Student: The target is a bacterial DUF6974 domain-containing protein: MPKPENLLMSYIVCDMLSKSDQTVAHDAWVYIIEEMSDRFKSAGATRQTVSQIWNREGTFKLGFMWEYKDEKAFVQCQSLFREAEVEFQKRTGIAWKITPTRGIVLTDMRF
The starting antibody Fv is: VH: QVQLQESGPGLVKPSQTLSLTCSFSGFSLDTDDYGLGWIRQPSGKGLEWLAHIYFMDVTYYNPSLKSRLTISKDTSKNQVSLKITSVTAADTAVYFCARQDLDKVILDSWGQGTLVTVSS VL: DIQMTQSTSSLSASVGDRVTITCRASQSINGLVNWYQQKPGKAVKLLIYWANRLHSGVPSRFSGSGSGTDYTLTISSLQQEDFATYFCQQIYSGPTTFGQGTKLEIK

Backbone model:
């Protein structure tokens, strides 16, 4: 029986103080992750999506969904994320509040 | 309150297997919040990382020692064990266990260490 | 493997002094450095993480700085309880590695 392609996902919400910060944060983060993409791939990360959370009035939030081959890949990526966060702070000076959650994939359906 | 305590044999003869246990309390290794690692320090020398263990028994070993190391956990007893096979005098050191905050990648709580001497 | 070098093994100072301890990486590590304090018979304590972030409960007289390959730990006004051995750690790549330590002794 084939296993699911990706066994673990992260669901991360980041809170910022303004719409301007949200735009700057999105652009900087995407740039940084793109520059590090081969290293994330080698560590076993398989996908990232970044979304603007727009149905929470009065807030400025980005949603991040990360997929990994397995739990080992997730652990291997932690130093890469810390490097990306250090670079993010250096480029933007934005302090954002990160709320991570994670799950083991039980079902993966494509329509 | 987070607590970690190492225990070991004190004295081990060359070529034997060294077994160490870290007993911990105040946190869990069943989730991805924390890992637990072993670090050693030969007398008058620096620290050398040996191994880490995480949730779902994800393990990592120092490549220079990998063939001789085994790390395992027993979550029902809140214990982590390290075994080092074929010991020599070079394995004489104080052995520490430490909790890793996985998100920050920091060793935020350490035990006091246990001395192991390898001598014939 | 990335080697971390603390070129000074021992440093003498007096209470009230400003002390700087240095650590050099064998390659650029992009700020991914932690600093620890070790006293005989006591658990090792984390002081600084990611080069310049102060760990919770650590006195503000401790600070960290640096970039690339060169990193420093600074104690702005040395207290009696600060006499200890200090280690840097890289968390950037490969097996995590530590500096050899700098012992800070009373003058």
């Amino acid at each position: 029986m084939p296993k699911p392609e990706n066994l673990l996902m992260s669901y991360i919400v980041c809170d910022m103080l303004s719409k301007s910060d949200q735009t700057v944060a999105h652009d900087a983060w995407v740039y940084i992750i793109e520059e590090m993409s081969d290293r994330f791939k080698s560590a076993g990360a398989t996908r990232q999506t970044v979304s603007q959370i727009w149905n929470r009035e009065g807030t400025f939030k980005l949603g991040f969904m990360w997929e990994y081959k397995d739990e080992k890949a997730f652990v291997q990526c932690q130093s890469l994320f810390r490097e990306a966060e250090v670079e993010f702070q250096k480029r933007t000076g934005i302090a954002w509040k990160i709320t991570p959650t994670r799950g083991i994939v039980l079902t993966d359906m494509r329509f | 309150q987070v607590q970690l305590q190492e225990s070991g044999p004190g004295l081990v003869k060359p070529s034997q297997t060294l077994s160490l246990t870290c007993s911990f309390s105040g946190f869990s290794l069943d989730t991805d919040d924390y890992g637990l690692g072993w670090i050693r320090q030969p007398s008058g020398k620096g620290l050398e990382w040996l191994a880490h263990i995480y949730f779902m028994d994800v393990t990592y070993y120092n490549p220079s020692l990998k063939s001789r190391l085994t790390i395992s956990k027993d979550t029902s007893k809140n214990q982590v064990s390290l075994k080092i096979t074929s010991v020599t005098a070079a394995d004489t050191a104080v052995y520490f266990c430490a909790r890793q905050d996985l998100d920050k990648v920091i060793l935020d709580s350490w035990g006091q260490g246990t001395l192991v001497t390898v001598s014939s | 493997d990335i080697q971390m070098t603390q070129s000074t093994s021992s440093l003498s100072a007096s209470v009230g002094d400003r002390v700087t301890i240095t650590c050099r990486a064998s390659q650029s590590i992009n700020g991914l450095v932690n600093w620890y304090q070790q006293k005989p018979g006591k658990a090792v304590k984390l002081l600084i993480y990611w080069a310049n972030r102060l760990h919770s409960g650590v006195p503000s007289r401790f600070s960290g700085s640096g970039s690339g390959t060169d990193y420093t730990l600074t104690i702005s006004s040395l207290q009696q309880e600060d006499f200890a051995t200090y280690f840097c750690q890289q968390i950037y790549s490969g097996p995590t590695t530590f500096g050899q330590g700098t012992k800070l002794e009373i003058k």

Tutor: Every structure and outcome here is a computed prediction, with no binding measurement behind it.

Student: Numbering each chain sequentially, what do heavy-chain M56N and V105S do together with light-chain Y92P?

Tutor: That design scores far below the start. The original residues rest against target E71, Q78 and E83, respectively, and the variant cannot be placed with confidence. Smaller side chains probably give up that packing, but no single substitution can be blamed.

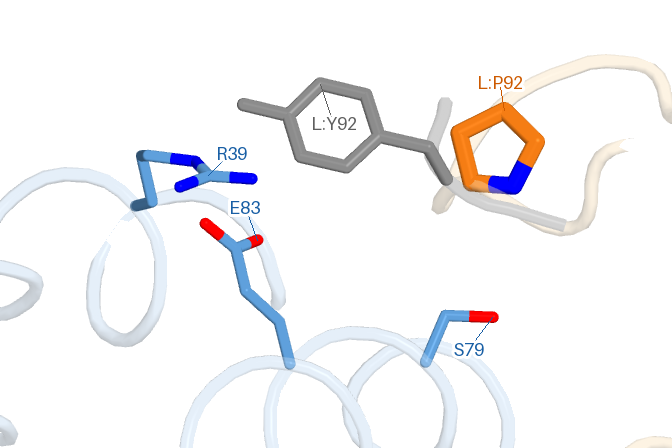
Light-chain Y92P is overlaid on the earlier pose, with the old side chain gray, the new one orange, and target R39, S79 and E83 blue. Here and below, any dashes link polar atoms that lie close in one sampled model; the text goes by what most predictions agree on, which may be fewer bonds.

Student: What about heavy-chain Y54E and F55E?

Tutor: The calculation strongly disfavors them. Both original rings touch target V75, and heavy-chain F55 also covers target L8, E71 and F74. No reliable pose emerges with the glutamates, plausibly because they bring negative charge to a largely hydrophobic patch beside an acid.

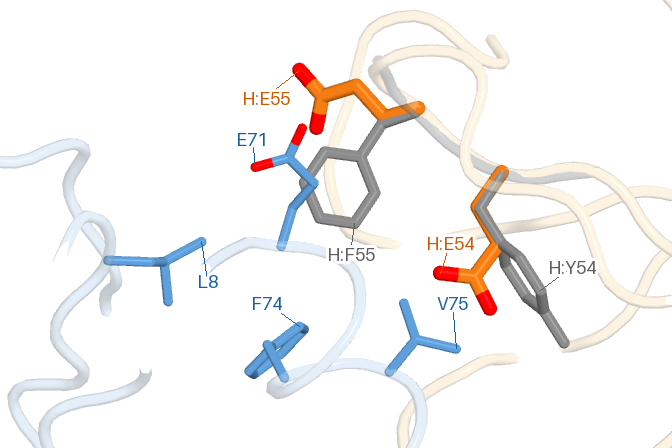
Heavy-chain Y54E and F55E are overlaid on the earlier pose near target L8, E71, F74 and V75.

Student: And heavy-chain L102P alone?

Tutor: It scores far below the start. The leucine in CDR-H3 lies against target V75 and Q78, while proline leaves the docking uncertain. Proline restricts the backbone and lacks an amide hydrogen, so it may distort the loop.

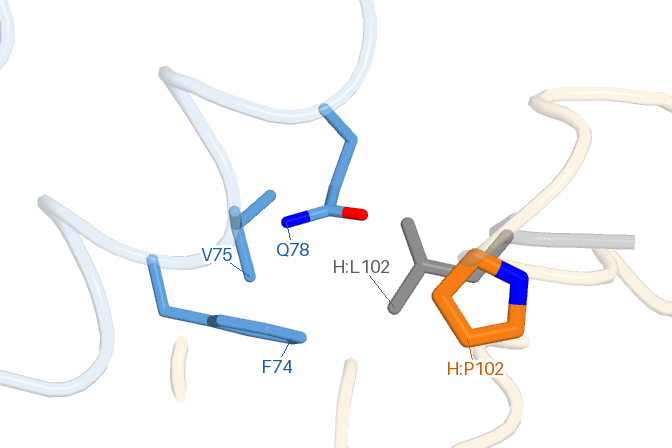
Heavy-chain L102P is shown with target F74, V75 and Q78.

Student: How does heavy-chain F55L fare with light-chain W50R and Y92N?

Tutor: It is heavily disfavored, with no dependable pose. The design removes rings from the patch around target F74, from target R82 and V86, and from target E83. The new arginine might also repel target R82, though its effect is not isolated.

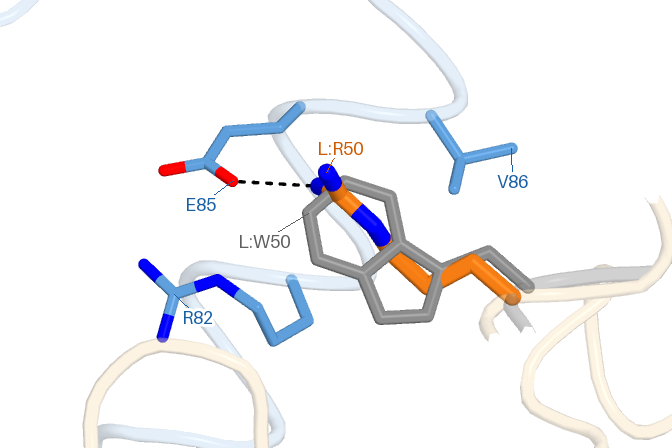
Light-chain W50R is shown with target R82, E85 and V86.

Student: What happens with heavy-chain K104I?

Tutor: The design falls far below the start. The lysine only grazes target R82, yet the isoleucine variant has no convincing placement. The contacts do not explain so large a drop.

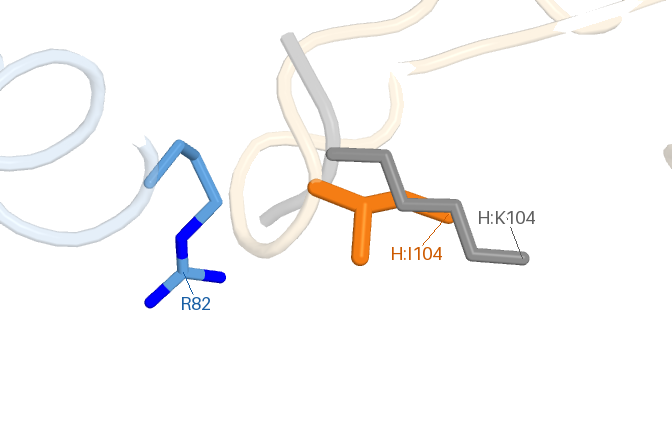
Heavy-chain K104I appears beside target R82.

Student: And light-chain W50E?

Tutor: This scores above the start and becomes the running best. The tryptophan in CDR-L2 leans on target R82 and V86; glutamate keeps the valine contact and forms a salt bridge with the arginine. That charge pairing seems to outweigh the loss of a backbone hydrogen bond between heavy-chain D103 and target R82.

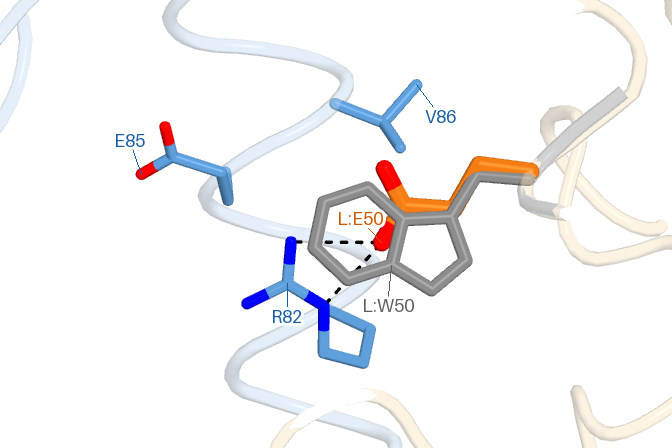
Light-chain W50E appears with target R82, E85 and V86.

Student: Carrying that forward, what do heavy-chain D32K, Y54F and F55Y do?

Tutor: They score far below the running best, without a trustworthy pose. Heavy-chain D32 in CDR-H1 forms a salt bridge with target R102, so lysine could turn attraction into repulsion. Removing a hydroxyl near target V75 and adding one near target F74 may contribute too.

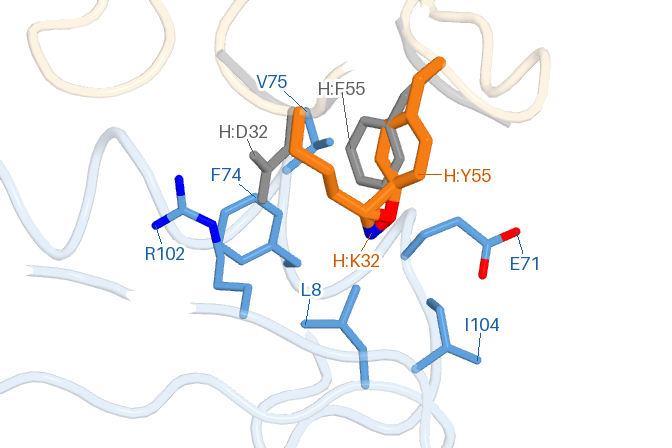
Heavy-chain D32K and F55Y are overlaid on the earlier pose near target L8, E71, F74 and R102.

Student: What about heavy-chain V58R?

Tutor: The calculation strongly disfavors it. The valine in CDR-H2 fits against target E71 and K72, whereas the arginine variant has no clear placement. Arginine could in principle pair with the glutamate, but may be too bulky or too near the lysine.

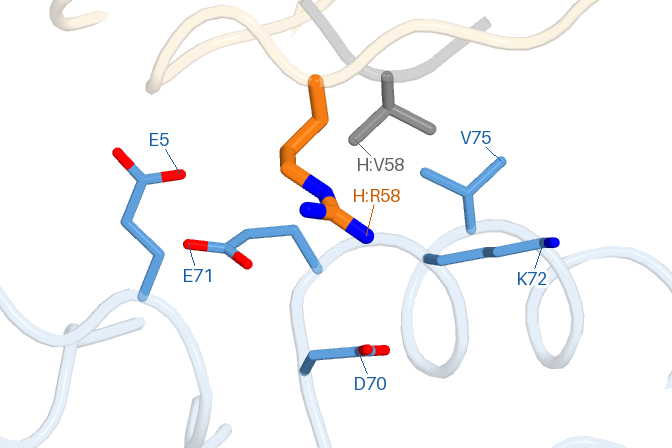
Heavy-chain V58R is shown with target D70, E71, K72 and V75.

Student: How do heavy-chain F55L and Y60Q fare?

Tutor: The pair is favored and joins the running best. The leucine loses the phenylalanine's hold on target L8, E71 and F74. The glutamine merely brushes target V75 and Q76, where tyrosine packs and also hydrogen-bonds to the backbone of target K72.

Elsewhere, heavy-chain D33 takes over the salt bridge to target R102 from heavy-chain D32, heavy-chain V58 meets target V75, and light-chain I91 meets target R82. These shifts may compensate, but the contacts do not clearly explain the gain.

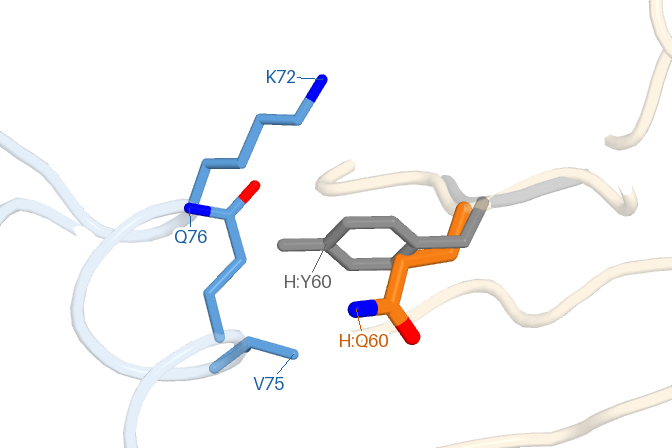
Heavy-chain Y60Q is shown with target K72, V75 and Q76.

Student: From there, what about heavy-chain L55F, Q60F and L102V?

Tutor: This design scores above the running best and replaces it. Heavy-chain F55 again covers target L8, E71 and F74, heavy-chain F60 lies across target K72, V75 and Q76, and heavy-chain D32 reclaims the salt bridge. The valine keeps the leucine's contact with target F74 but loses those with target V75 and Q78. Renewed aromatic packing is a plausible reason, although the substitutions are not tested separately.

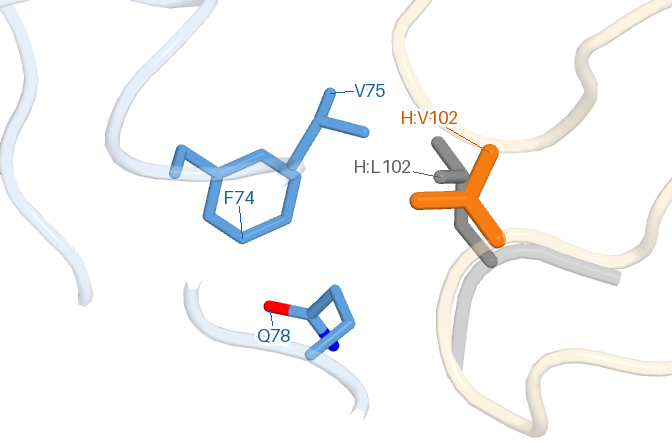
Heavy-chain L102V appears with target F74, V75 and Q78.

Student: And heavy-chain F60G with light-chain Y92Q?

Tutor: They are sharply disfavored. Glycine has no side chain to cover target K72, V75 and Q76. The tyrosine in CDR-L3 hydrogen-bonds to target R39 and rests on target E83, while glutamine offers only a hydrogen bond to the latter. Losing either ring could account for the drop.

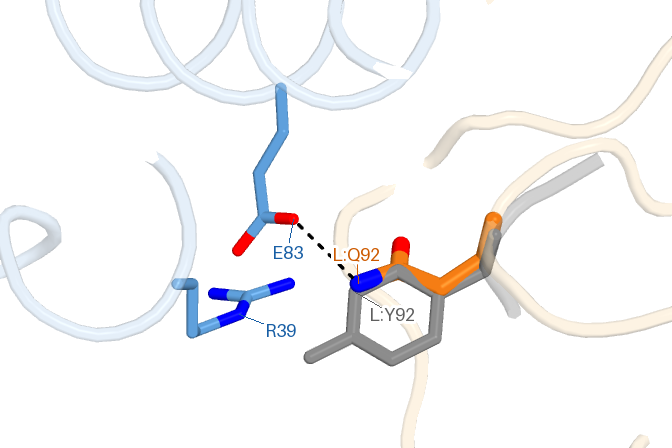
Light-chain Y92Q is shown with target R39 and E83.

Student: What does heavy-chain Y54I do?

Tutor: It scores far below the running best. Isoleucine still touches target V75, but heavy-chain D32 loses contact with target F74, and heavy-chain F60 with target Q76. This suggests that the tyrosine helps position its neighbors, and that hydrophobicity alone is not enough.

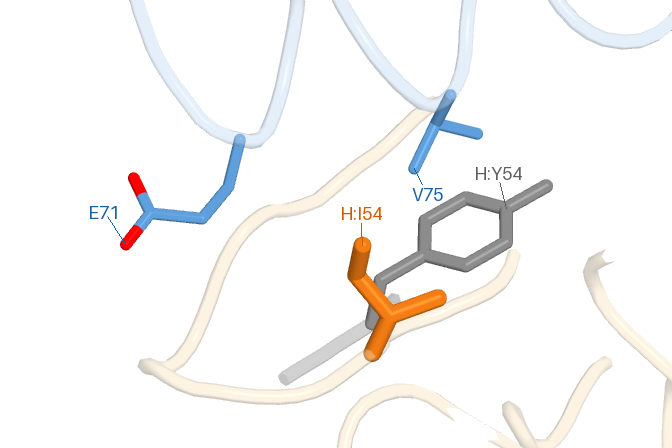
Heavy-chain Y54I appears with target E71 and V75.

Student: How about heavy-chain D32Y with light-chain N30H and L32H?

Tutor: The calculation heavily disfavors them and leaves the pose unresolved. Tyrosine cannot reproduce the aspartate's salt bridge to target R102. In CDR-L1, both original residues touch target E83 and the leucine also meets target R82, so histidines may fit poorly there too.

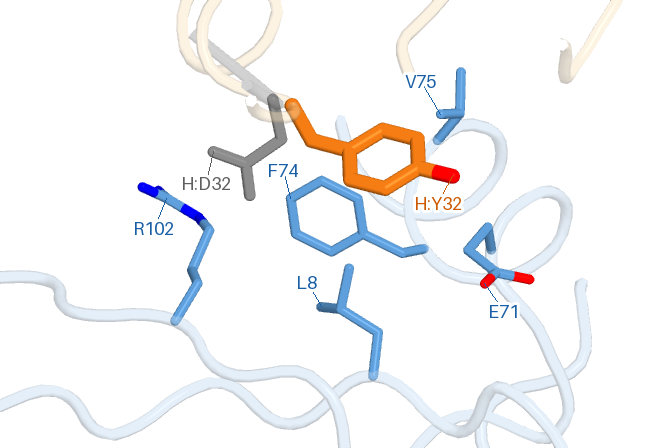
Heavy-chain D32Y is shown with target L8, F74 and R102.

Student: And heavy-chain F55L with light-chain L32R?

Tutor: That design ranks far below the running best and has no reliable placement. Heavy-chain F55L removes the ring from target L8, E71 and F74, but it also appears in a favored design. Suspicion therefore leans toward the arginine, which puts positive charge where leucine meets target R82, though the backgrounds differ.

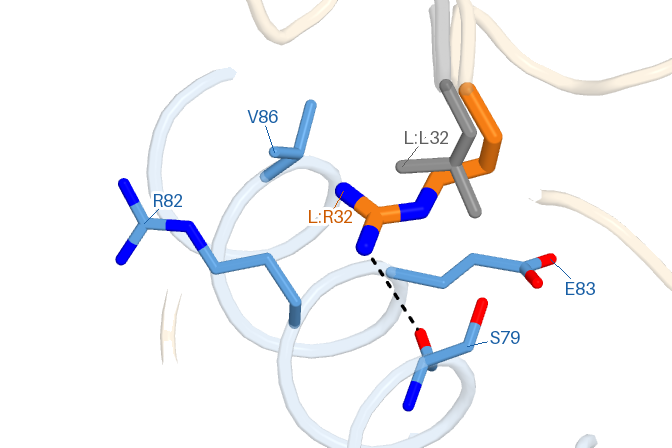
Light-chain L32R appears with target S79, R82, E83 and V86.

Student: What happens with heavy-chain V105T?

Tutor: It is strongly disfavored. Valine sits against target Q78, whereas threonine only skims target Q78, S79 and R82, and light-chain I91 loses its backbone hydrogen bond to target S79. The side chains are similar in shape, so the site appears to prefer a methyl to a hydroxyl.

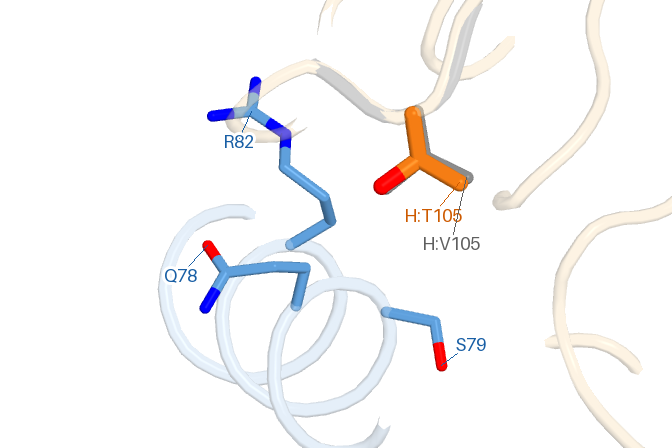
Heavy-chain V105T is shown with target Q78, S79 and R82.

Student: What about heavy-chain D32E and light-chain E50D?

Tutor: They score about level with the running best, which stays unchanged. The heavy-chain acid still pairs with target R102 and touches target F74; the light-chain acid still pairs with target R82 and touches target V86. Light-chain R53 gains a salt bridge to target E85 but approaches the like charge of target R82. For both acids, charge seems to matter more than length.

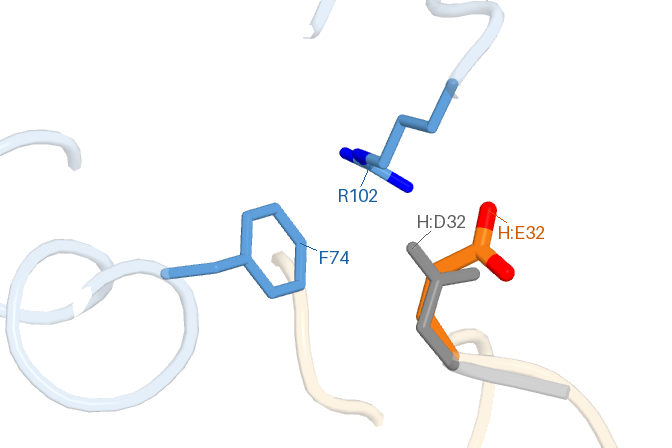
Heavy-chain D32E appears with target F74 and R102.

Student: How do heavy-chain V102N and light-chain N30H fare?

Tutor: They score far below the running best. The new asparagine trades packing against target F74 for a backbone hydrogen bond to target Q78, while the histidine keeps the contact with target E83. Lost hydrophobic packing is a likely cause, but the histidine cannot be cleared.

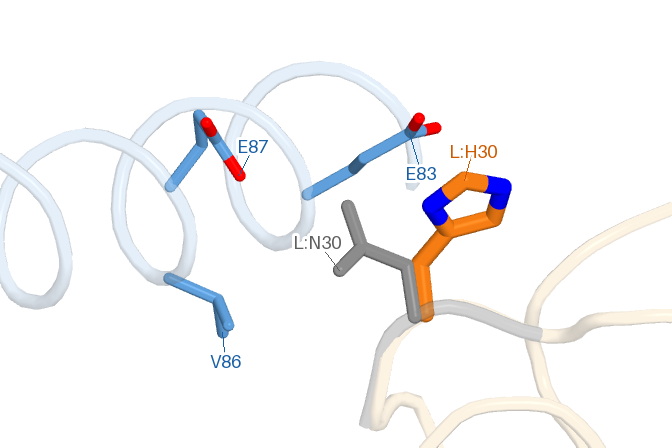
Light-chain N30H is shown with target E83, V86 and E87.

Student: And heavy-chain Y54W, F55Y and F60S?

Tutor: The calculation disfavors them by a wide margin. Tryptophan still meets target V75, but the new tyrosine keeps only target E71, losing target L8 and F74, and serine makes no lasting contact in place of the ring. CDR-H2 probably covers too little of the target.

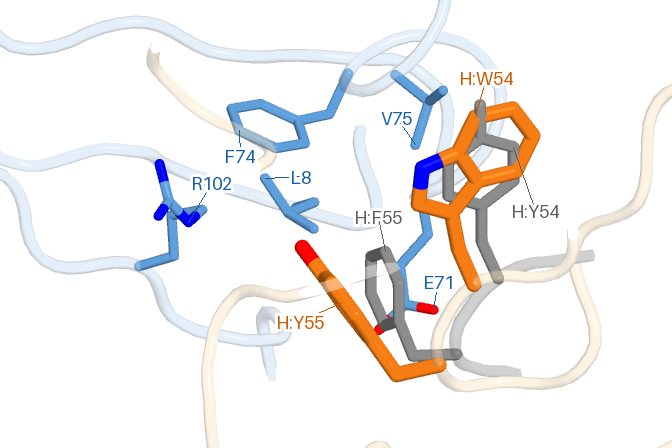
Heavy-chain Y54W and F55Y appear with target L8, E71, F74 and V75.

Student: Which design is best overall?

Tutor: The one carrying heavy-chain Y60F and L102V with light-chain W50E. It scores far above the start, and its predicted interface is moderately confident. Its sequence is: VH: QVQLQESGPGLVKPSQTLSLTCSFSGFSLDTDDYGLGWIRQPSGKGLEWLAHIYFMDVTFYNPSLKSRLTISKDTSKNQVSLKITSVTAADTAVYFCARQDVDKVILDSWGQGTLVTVSS VL: DIQMTQSTSSLSASVGDRVTITCRASQSINGLVNWYQQKPGKAVKLLIYEANRLHSGVPSRFSGSGSGTDYTLTISSLQQEDFATYFCQQIYSGPTTFGQGTKLEIK

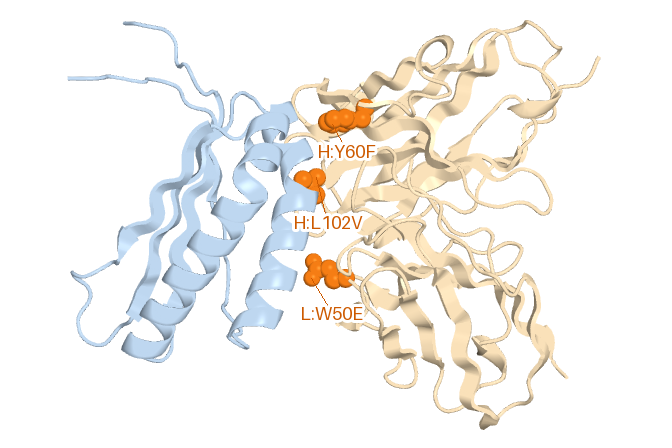
The whole complex shows the target in pale blue, the binder in pale orange, and side chains that differ from the start as orange spheres.

Student: So what does this target want from a binder?

Tutor: The predictions favor acids facing its arginines: light-chain position 50 opposite target R82, and heavy-chain position 32 opposite target R102. Aspartate and glutamate both appear acceptable, and light-chain W50E is the only gain traced to a single substitution.

Along the target helix from E71 to Q78, they favor aromatic heavy-chain Y54, F55 and F60, with compact, nonpolar heavy-chain V58, V102 and V105. The rings at heavy-chain positions 55 and 60 are less firmly required, since leucine and glutamine together are tolerated there. Light-chain L32 and Y92 add packing around target E83.

The predictions argue against proline at heavy-chain position 102, and against heavy-chain Y54I, V58R, K104I and V105T. On the weaker evidence of combined substitutions, they also discourage positive charge near target R82 or R102, acids on the patch around target F74 and V75, and very small residues at heavy-chain position 60.